# Side-chain swaps in a minibinder against a DNA repair methyltransferase

The target was a bacterial methylated-DNA--protein-cysteine methyltransferase.

Target sequence: MTRATRSRPILERATATIDTPVGPVRITVAGGVVAAVDHVQDPSDDEPPKDKLLRRAIRQIEEYFAGRRRRFDLPMAPAASPFQQRVRQAVIDIPYGEAASYGGVAHILNSGPRAVGQACGRNDLVLLVPCHRVIGAGGTLGGYGSTSGLERKRRLLAFEGYPGQFAEN

Starting binder sequence: MLKIKFKKLSENTIEVKGKKFTKIAESDFPNIYYYKARMEDGRIRYTEIKLEGDTVVSMLFVMTQ

Here is the predicted structure of the unmutated complex.
Amino acid sequence: MTRATRSRPILERATATIDTPVGPVRITVAGGVVAAVDHVQDPSDDEPPKDKLLRRAIRQIEEYFAGRRRRFDLPMAPAASPFQQRVRQAVIDIPYGEAASYGGVAHILNSGPRAVGQACGRNDLVLLVPCHRVIGAGGTLGGYGSTSGLERKRRLLAFEGYPGQFAEN
Amino acid sequence: MLKIKFKKLSENTIEVKGKKFTKIAESDFPNIYYYKARMEDGRIRYTEIKLEGDTVVSMLFVMTQ
């Protein structure tokens, strides 16, 4: 048996799925950061997780859906590129209950709305990086890159009190 | 989509629900313009506003300074 007891922290990977008003959400932590938050269709776990950061992330997401939290305070895995990080920060800066357009974000970043849309579609940290707050020019709903994306996006915006209407009857 | 009446105060200034917005740039889309407004805390809010006739149809966040 090889001795490896002190050389480096072992990367701890833990995951949990919780119910939310917009469907189940799976949280993954690894290496001291939140590595992913995903909208999923799997059932929630029966037991609370033991990982401390995972419990903290769950608590903050529960506080958000209870209306007691508008901003998250969690360490996040680094973005995949400098551009992805710039998009992430611009999106995080959109206030709770408000929205920005892909074009407006692109303007801040000296980029194009297609590139911003692609970066939003690659968002691995739903809720924490609130890409649901990024919509089409003139207040159209746009995309939200998961299985039930548009309806979930509409519900998140409505939950946050965004005043725009997205009636699709 | 919003349905909020606005008043044109001057060529580059509108009033929406009693608050003044000053146009600072045009966007690449028709009837969508960038405005600034002073917040109550003294910061400047930059907003993307779409107008149709006498109505604001969207008001979207850009940045705060």

All structures and binding outcomes described here were predicted by computer rather than measured.

Candidate 1. The L2F+F29V+F61L variant was predicted to perform far worse than the running best, the starting design. Binder L2 had rested against target P163, F29 against A137, and F61 against D93, I94 and P95. The variant could not be placed reliably, but leucine may have covered that last patch less well than a flat ring.

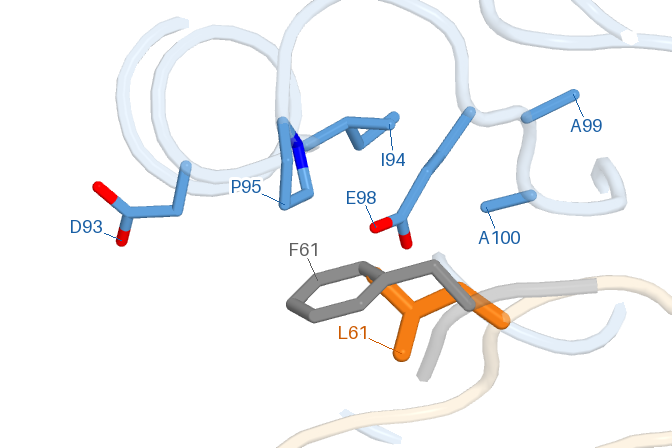
F61L beside target D93, I94 and P95, with the old side chain gray, the new one orange and target residues blue. In every panel, a dashed line is a polar contact in that particular model; some don't hold up in repeat predictions, and the text doesn't count them.

Candidate 2. For F29D+L60V+F61M, predicted binding fell sharply, and the binding position became uncertain. Binder L60 had nestled among target A99, A100, S101, I135 and Y162. Valine has less reach into this largely nonpolar site, while D29 brought a charge where a ring had met target A137.

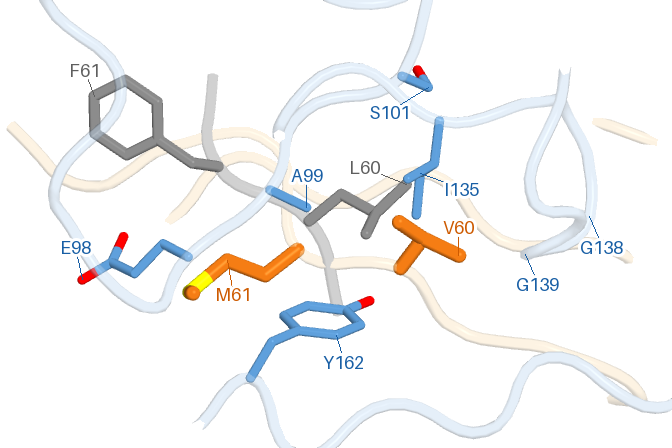
L60V+F61M near target A99, S101, I135 and Y162.

Candidate 3. M1I+K50R+L60A gave a much worse binder in the model. Binder I1 kept the backbone hydrogen bond to target Q165, and R50 added a hydrogen bond to the backbone of target G138. A60, however, reached only target A100, suggesting that the vacated leucine site cost more than the new bond supplied.

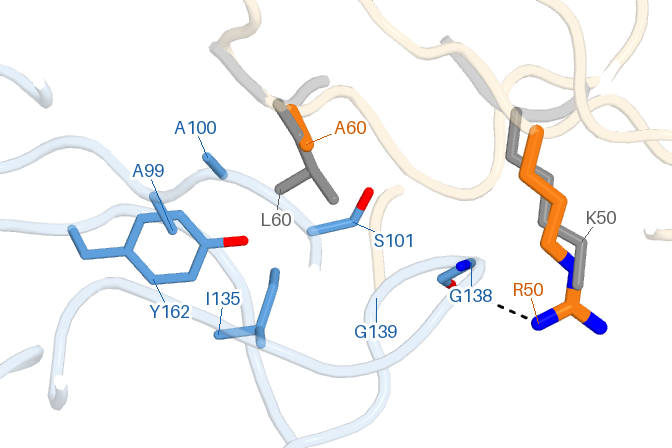
L60A+K50R near target A100, I135, G138 and Y162.

Candidate 4. L2Y+I32Y+E48R appeared to compromise predicted binding severely, leaving no dependable arrangement. Binder E48 had hydrogen-bonded to target S101, and arginine replaced that acceptor with a positively charged donor. The tyrosines also added bulk where binder L2 and I32 had met target P163 and A137.

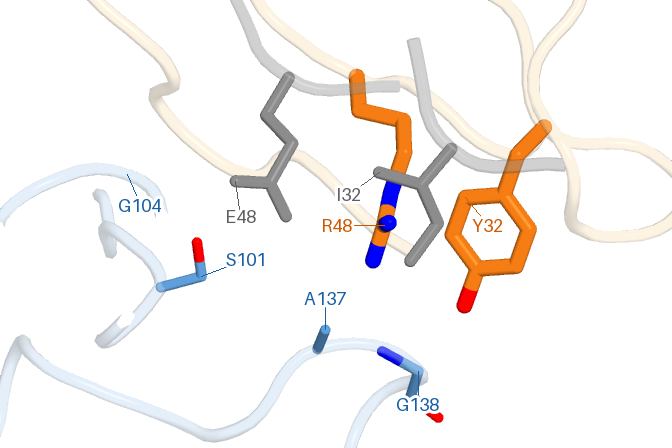
E48R+I32Y near target S101 and A137.

Candidate 5. Modelled binding of the F29L+I32F+K50R variant was greatly impaired. Binder L29 and F32 still touched target A137, but R50 and the unchanged S58 lost target G138, and L60 lost A100 and Y162. Reshaping the side chains around A137 may have loosened the neighboring fit.

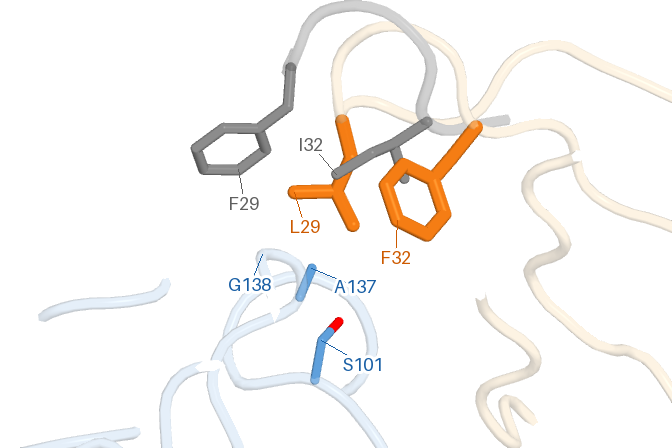
F29L+I32F near target S101, A137 and G138.

Candidate 6. The F29A+E48D+L60H variant's predicted affinity decreased steeply. Binder D48 still hydrogen-bonded to target S101, but A29 no longer reached A137, H60 lost Y162, and K50 and S58 left G138. A polar histidine was probably a poor substitute for leucine in a mostly nonpolar site.

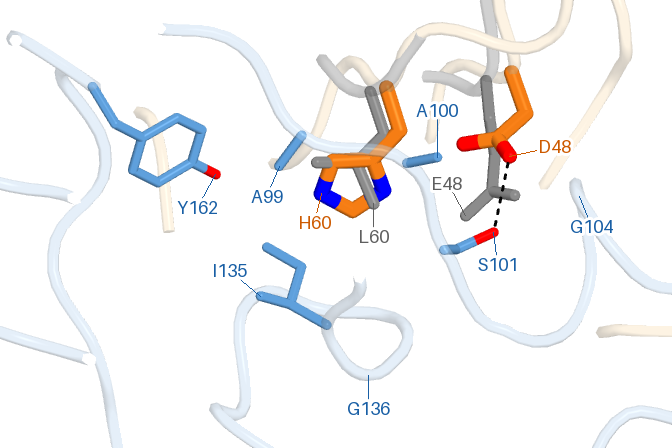
L60H+E48D near target S101, I135 and Y162.

Candidate 7. L2M+L60F+V62A was predicted to perform far below the running best, with its placement unresolved. Phenylalanine may have crowded the site that binder L60 had filled, while A62 removed much of the side chain that had met target I108. M2 altered the residue facing target P163.

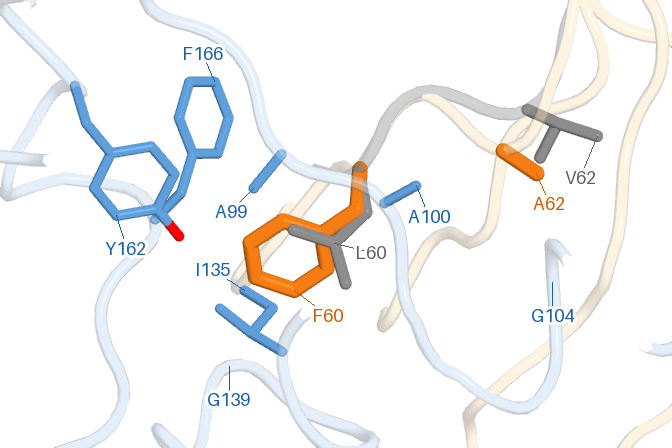
L60F+V62A near target A99, G104, I135 and Y162.

Candidate 8. With M1G+E48A, computed binding dropped heavily, and no trustworthy complex emerged. Alanine could not replace the side-chain hydrogen bond from binder E48 to target S101. Glycine retained the backbone atoms needed to bond with target Q165, but may have made the binder's terminus too flexible.

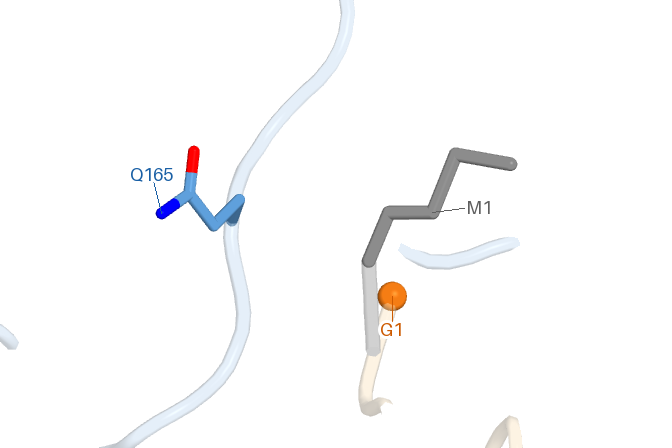
M1G beside target Q165.

Candidate 9. R45S+F61E produced a much weaker predicted binder that could not be positioned with confidence. Serine could not form the salt bridge that binder R45 had made with target E98. Glutamate replaced the binder's ring near the acidic target residues D93 and E98, plausibly adding repulsion.

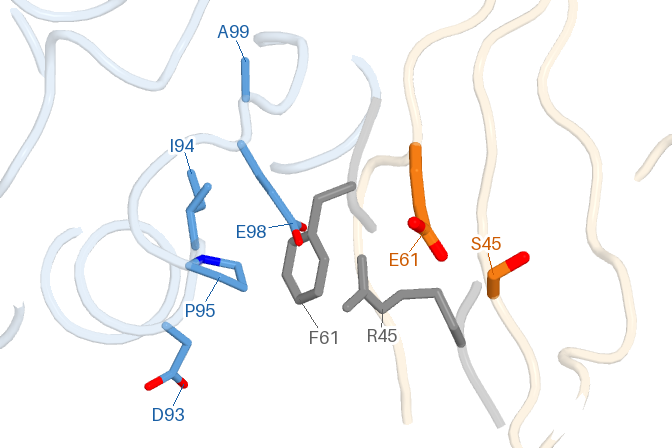
F61E+R45S near target D93, I94, P95 and E98.

Candidate 10. In the model, M1Y+L2Q+F61K appeared to undermine binding badly, and the docking was uncertain. Binder Q2 and K61 put polar groups where nonpolar side chains had met target P163, I94 and P95. Any attraction between lysine and nearby target acids was seemingly insufficient to offset the combined swaps.

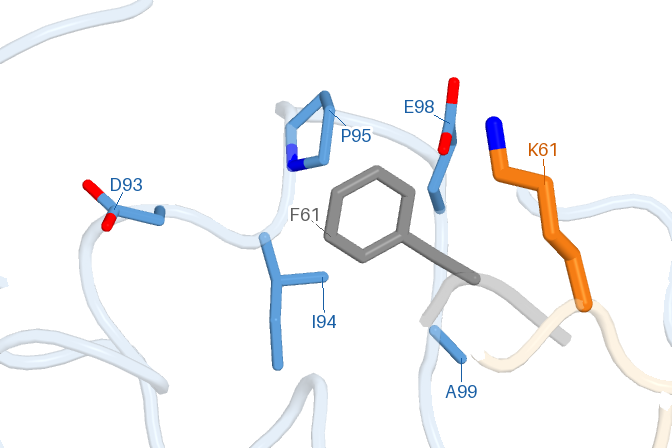
F61K near target D93, I94, P95 and E98.

Candidate 11. Predicted binding was strongly impaired in the R45K+E48S+F61W variant, which lacked a credible placement. Binder K45 kept a positive charge, but S48 shortened the reach toward target S101. Tryptophan may have been too large for the position against target I94 and P95.

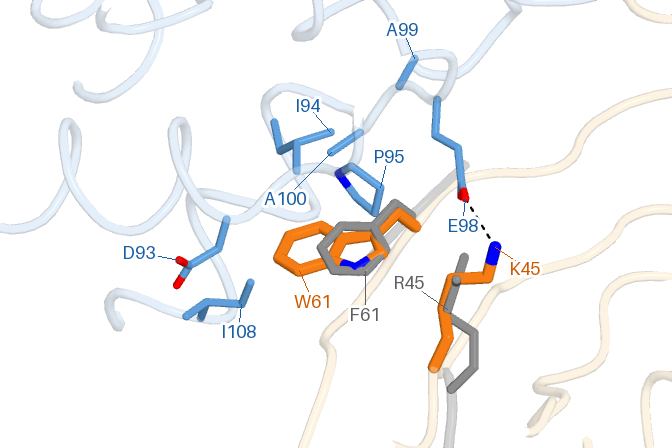
F61W+R45K near target I94, P95 and E98.

Candidate 12. The F29H+Y46H variant's predicted affinity increased, and it became the running best, with both swaps carried forward. Binder H29 met target A137 as phenylalanine had, with a smaller, more polar ring. Position 46 had no lasting target contact before or after, so the contacts did not explain the gain.

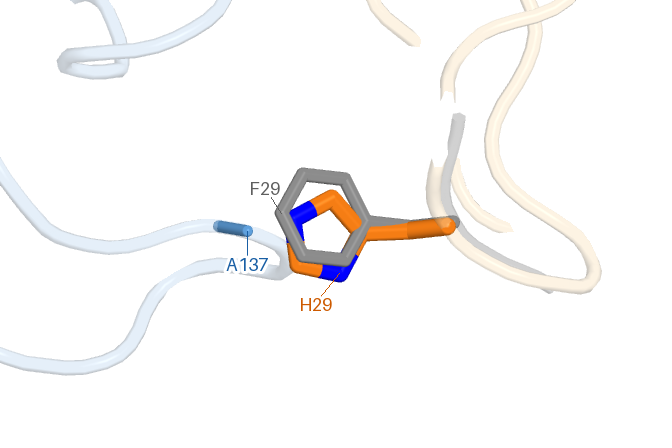
F29H beside target A137.

Candidate 13. Y34K+R45K+F61Y was predicted to perform far worse than the new running best. Binder K45 preserved the salt bridge to target E98, and Y61 added a hydrogen bond to the D93 backbone, but K34 lost the tyrosine's contact with H107. The binder shifted, releasing target A137 and the E48 bond to target S101. It gained contacts with target Y162 and P163, but its R43 approached the like-charged target R71. These changes seemingly outweighed the added bond.

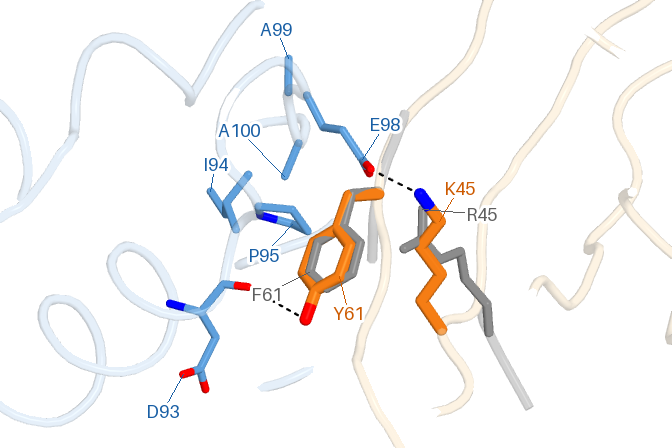
F61Y+R45K near target D93, P95 and E98.

Candidate 14. For M1A+F61Y+V62A, predicted binding decreased. Binder A1 kept the backbone bond to target Q165, and Y61 again bonded to the D93 backbone. A62 only grazed target I108, so reduced nonpolar contact was a plausible cause, although the tyrosine could also have contributed.

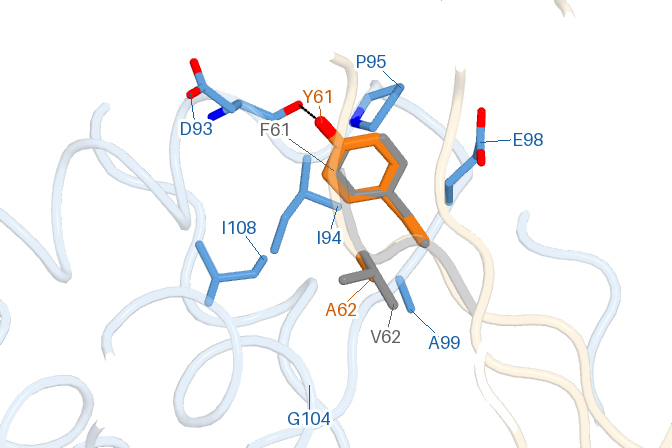
F61Y+V62A near target D93, P95 and I108.

Candidate 15. M1Q+T13E+S27T gave a better binder in the model, and all three swaps passed into the running best. Binder Q1 made the same backbone hydrogen bond to target Q165, while positions 13 and 27 stayed out of sustained contact. The swaps at positions 1 and 13 made the binder more polar, but the contacts left the gain unexplained.

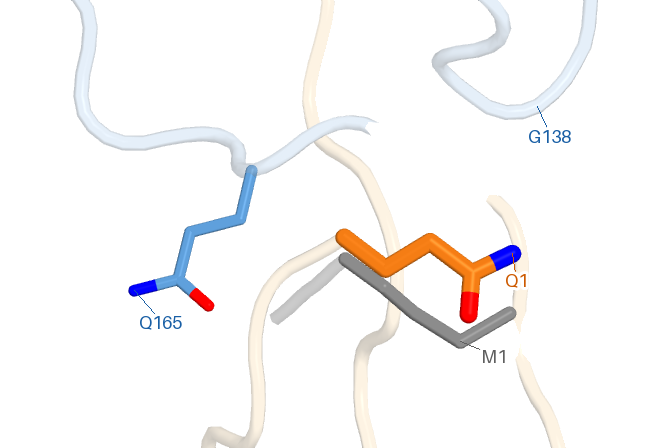
M1Q near target G138 and Q165.

Candidate 16. E11D+I24T+M63R appeared neutral for predicted binding and was not retained. Binder R63 lay against target I108, which methionine had only brushed, presumably using the nonpolar stretch of its side chain. Positions 11 and 24 made no persistent target contact in either form.

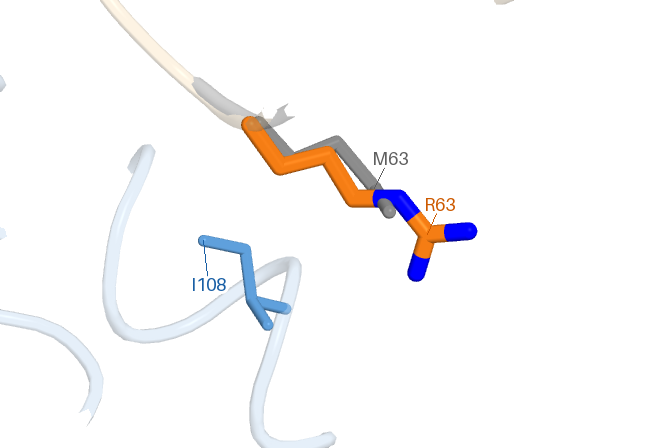
M63R beside target I108.

The best design overall was candidate 15, carrying M1Q+T13E+S27T+F29H+Y46H. It was predicted to bind better than the starting design, with a confidently modelled interface.

Final binder sequence: QLKIKFKKLSENEIEVKGKKFTKIAETDHPNIYYYKARMEDGRIRHTEIKLEGDTVVSMLFVMTQ

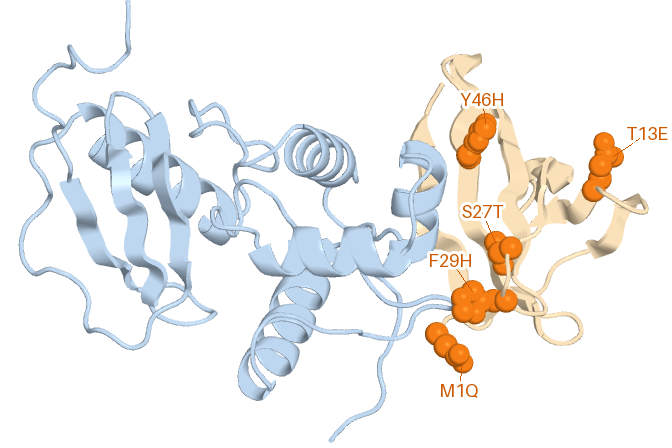
The whole final complex, with the target pale blue, the binder pale orange and side chains that differ from the start as orange spheres.

Because swaps always came in groups, preferences at single positions remained inferences. The predictions favored a nonpolar binder strand with leucine at 60 against target A99, A100, S101, I135 and Y162, phenylalanine at 61 against I94 and P95, and valine at 62 against I108. The backbone of F61 also hydrogen-bonded to target A99. Every candidate that altered these three positions fared worse, whether the replacement was smaller, larger or more polar.

Around that strand, the predictions favored keeping binder R45 paired with target E98, E48 bonded to S101, K50 and S58 against G138, Y34 against H107, and L2 against P163. Target A137 was best served by binder I32 and a ring at 29, histidine in the best design. Position 1 bonded to target Q165 through its backbone, a bond that survived with several side chains. The predictions favored polar swaps at the margins, and argued against trading established contacts for an extra hydrogen bond.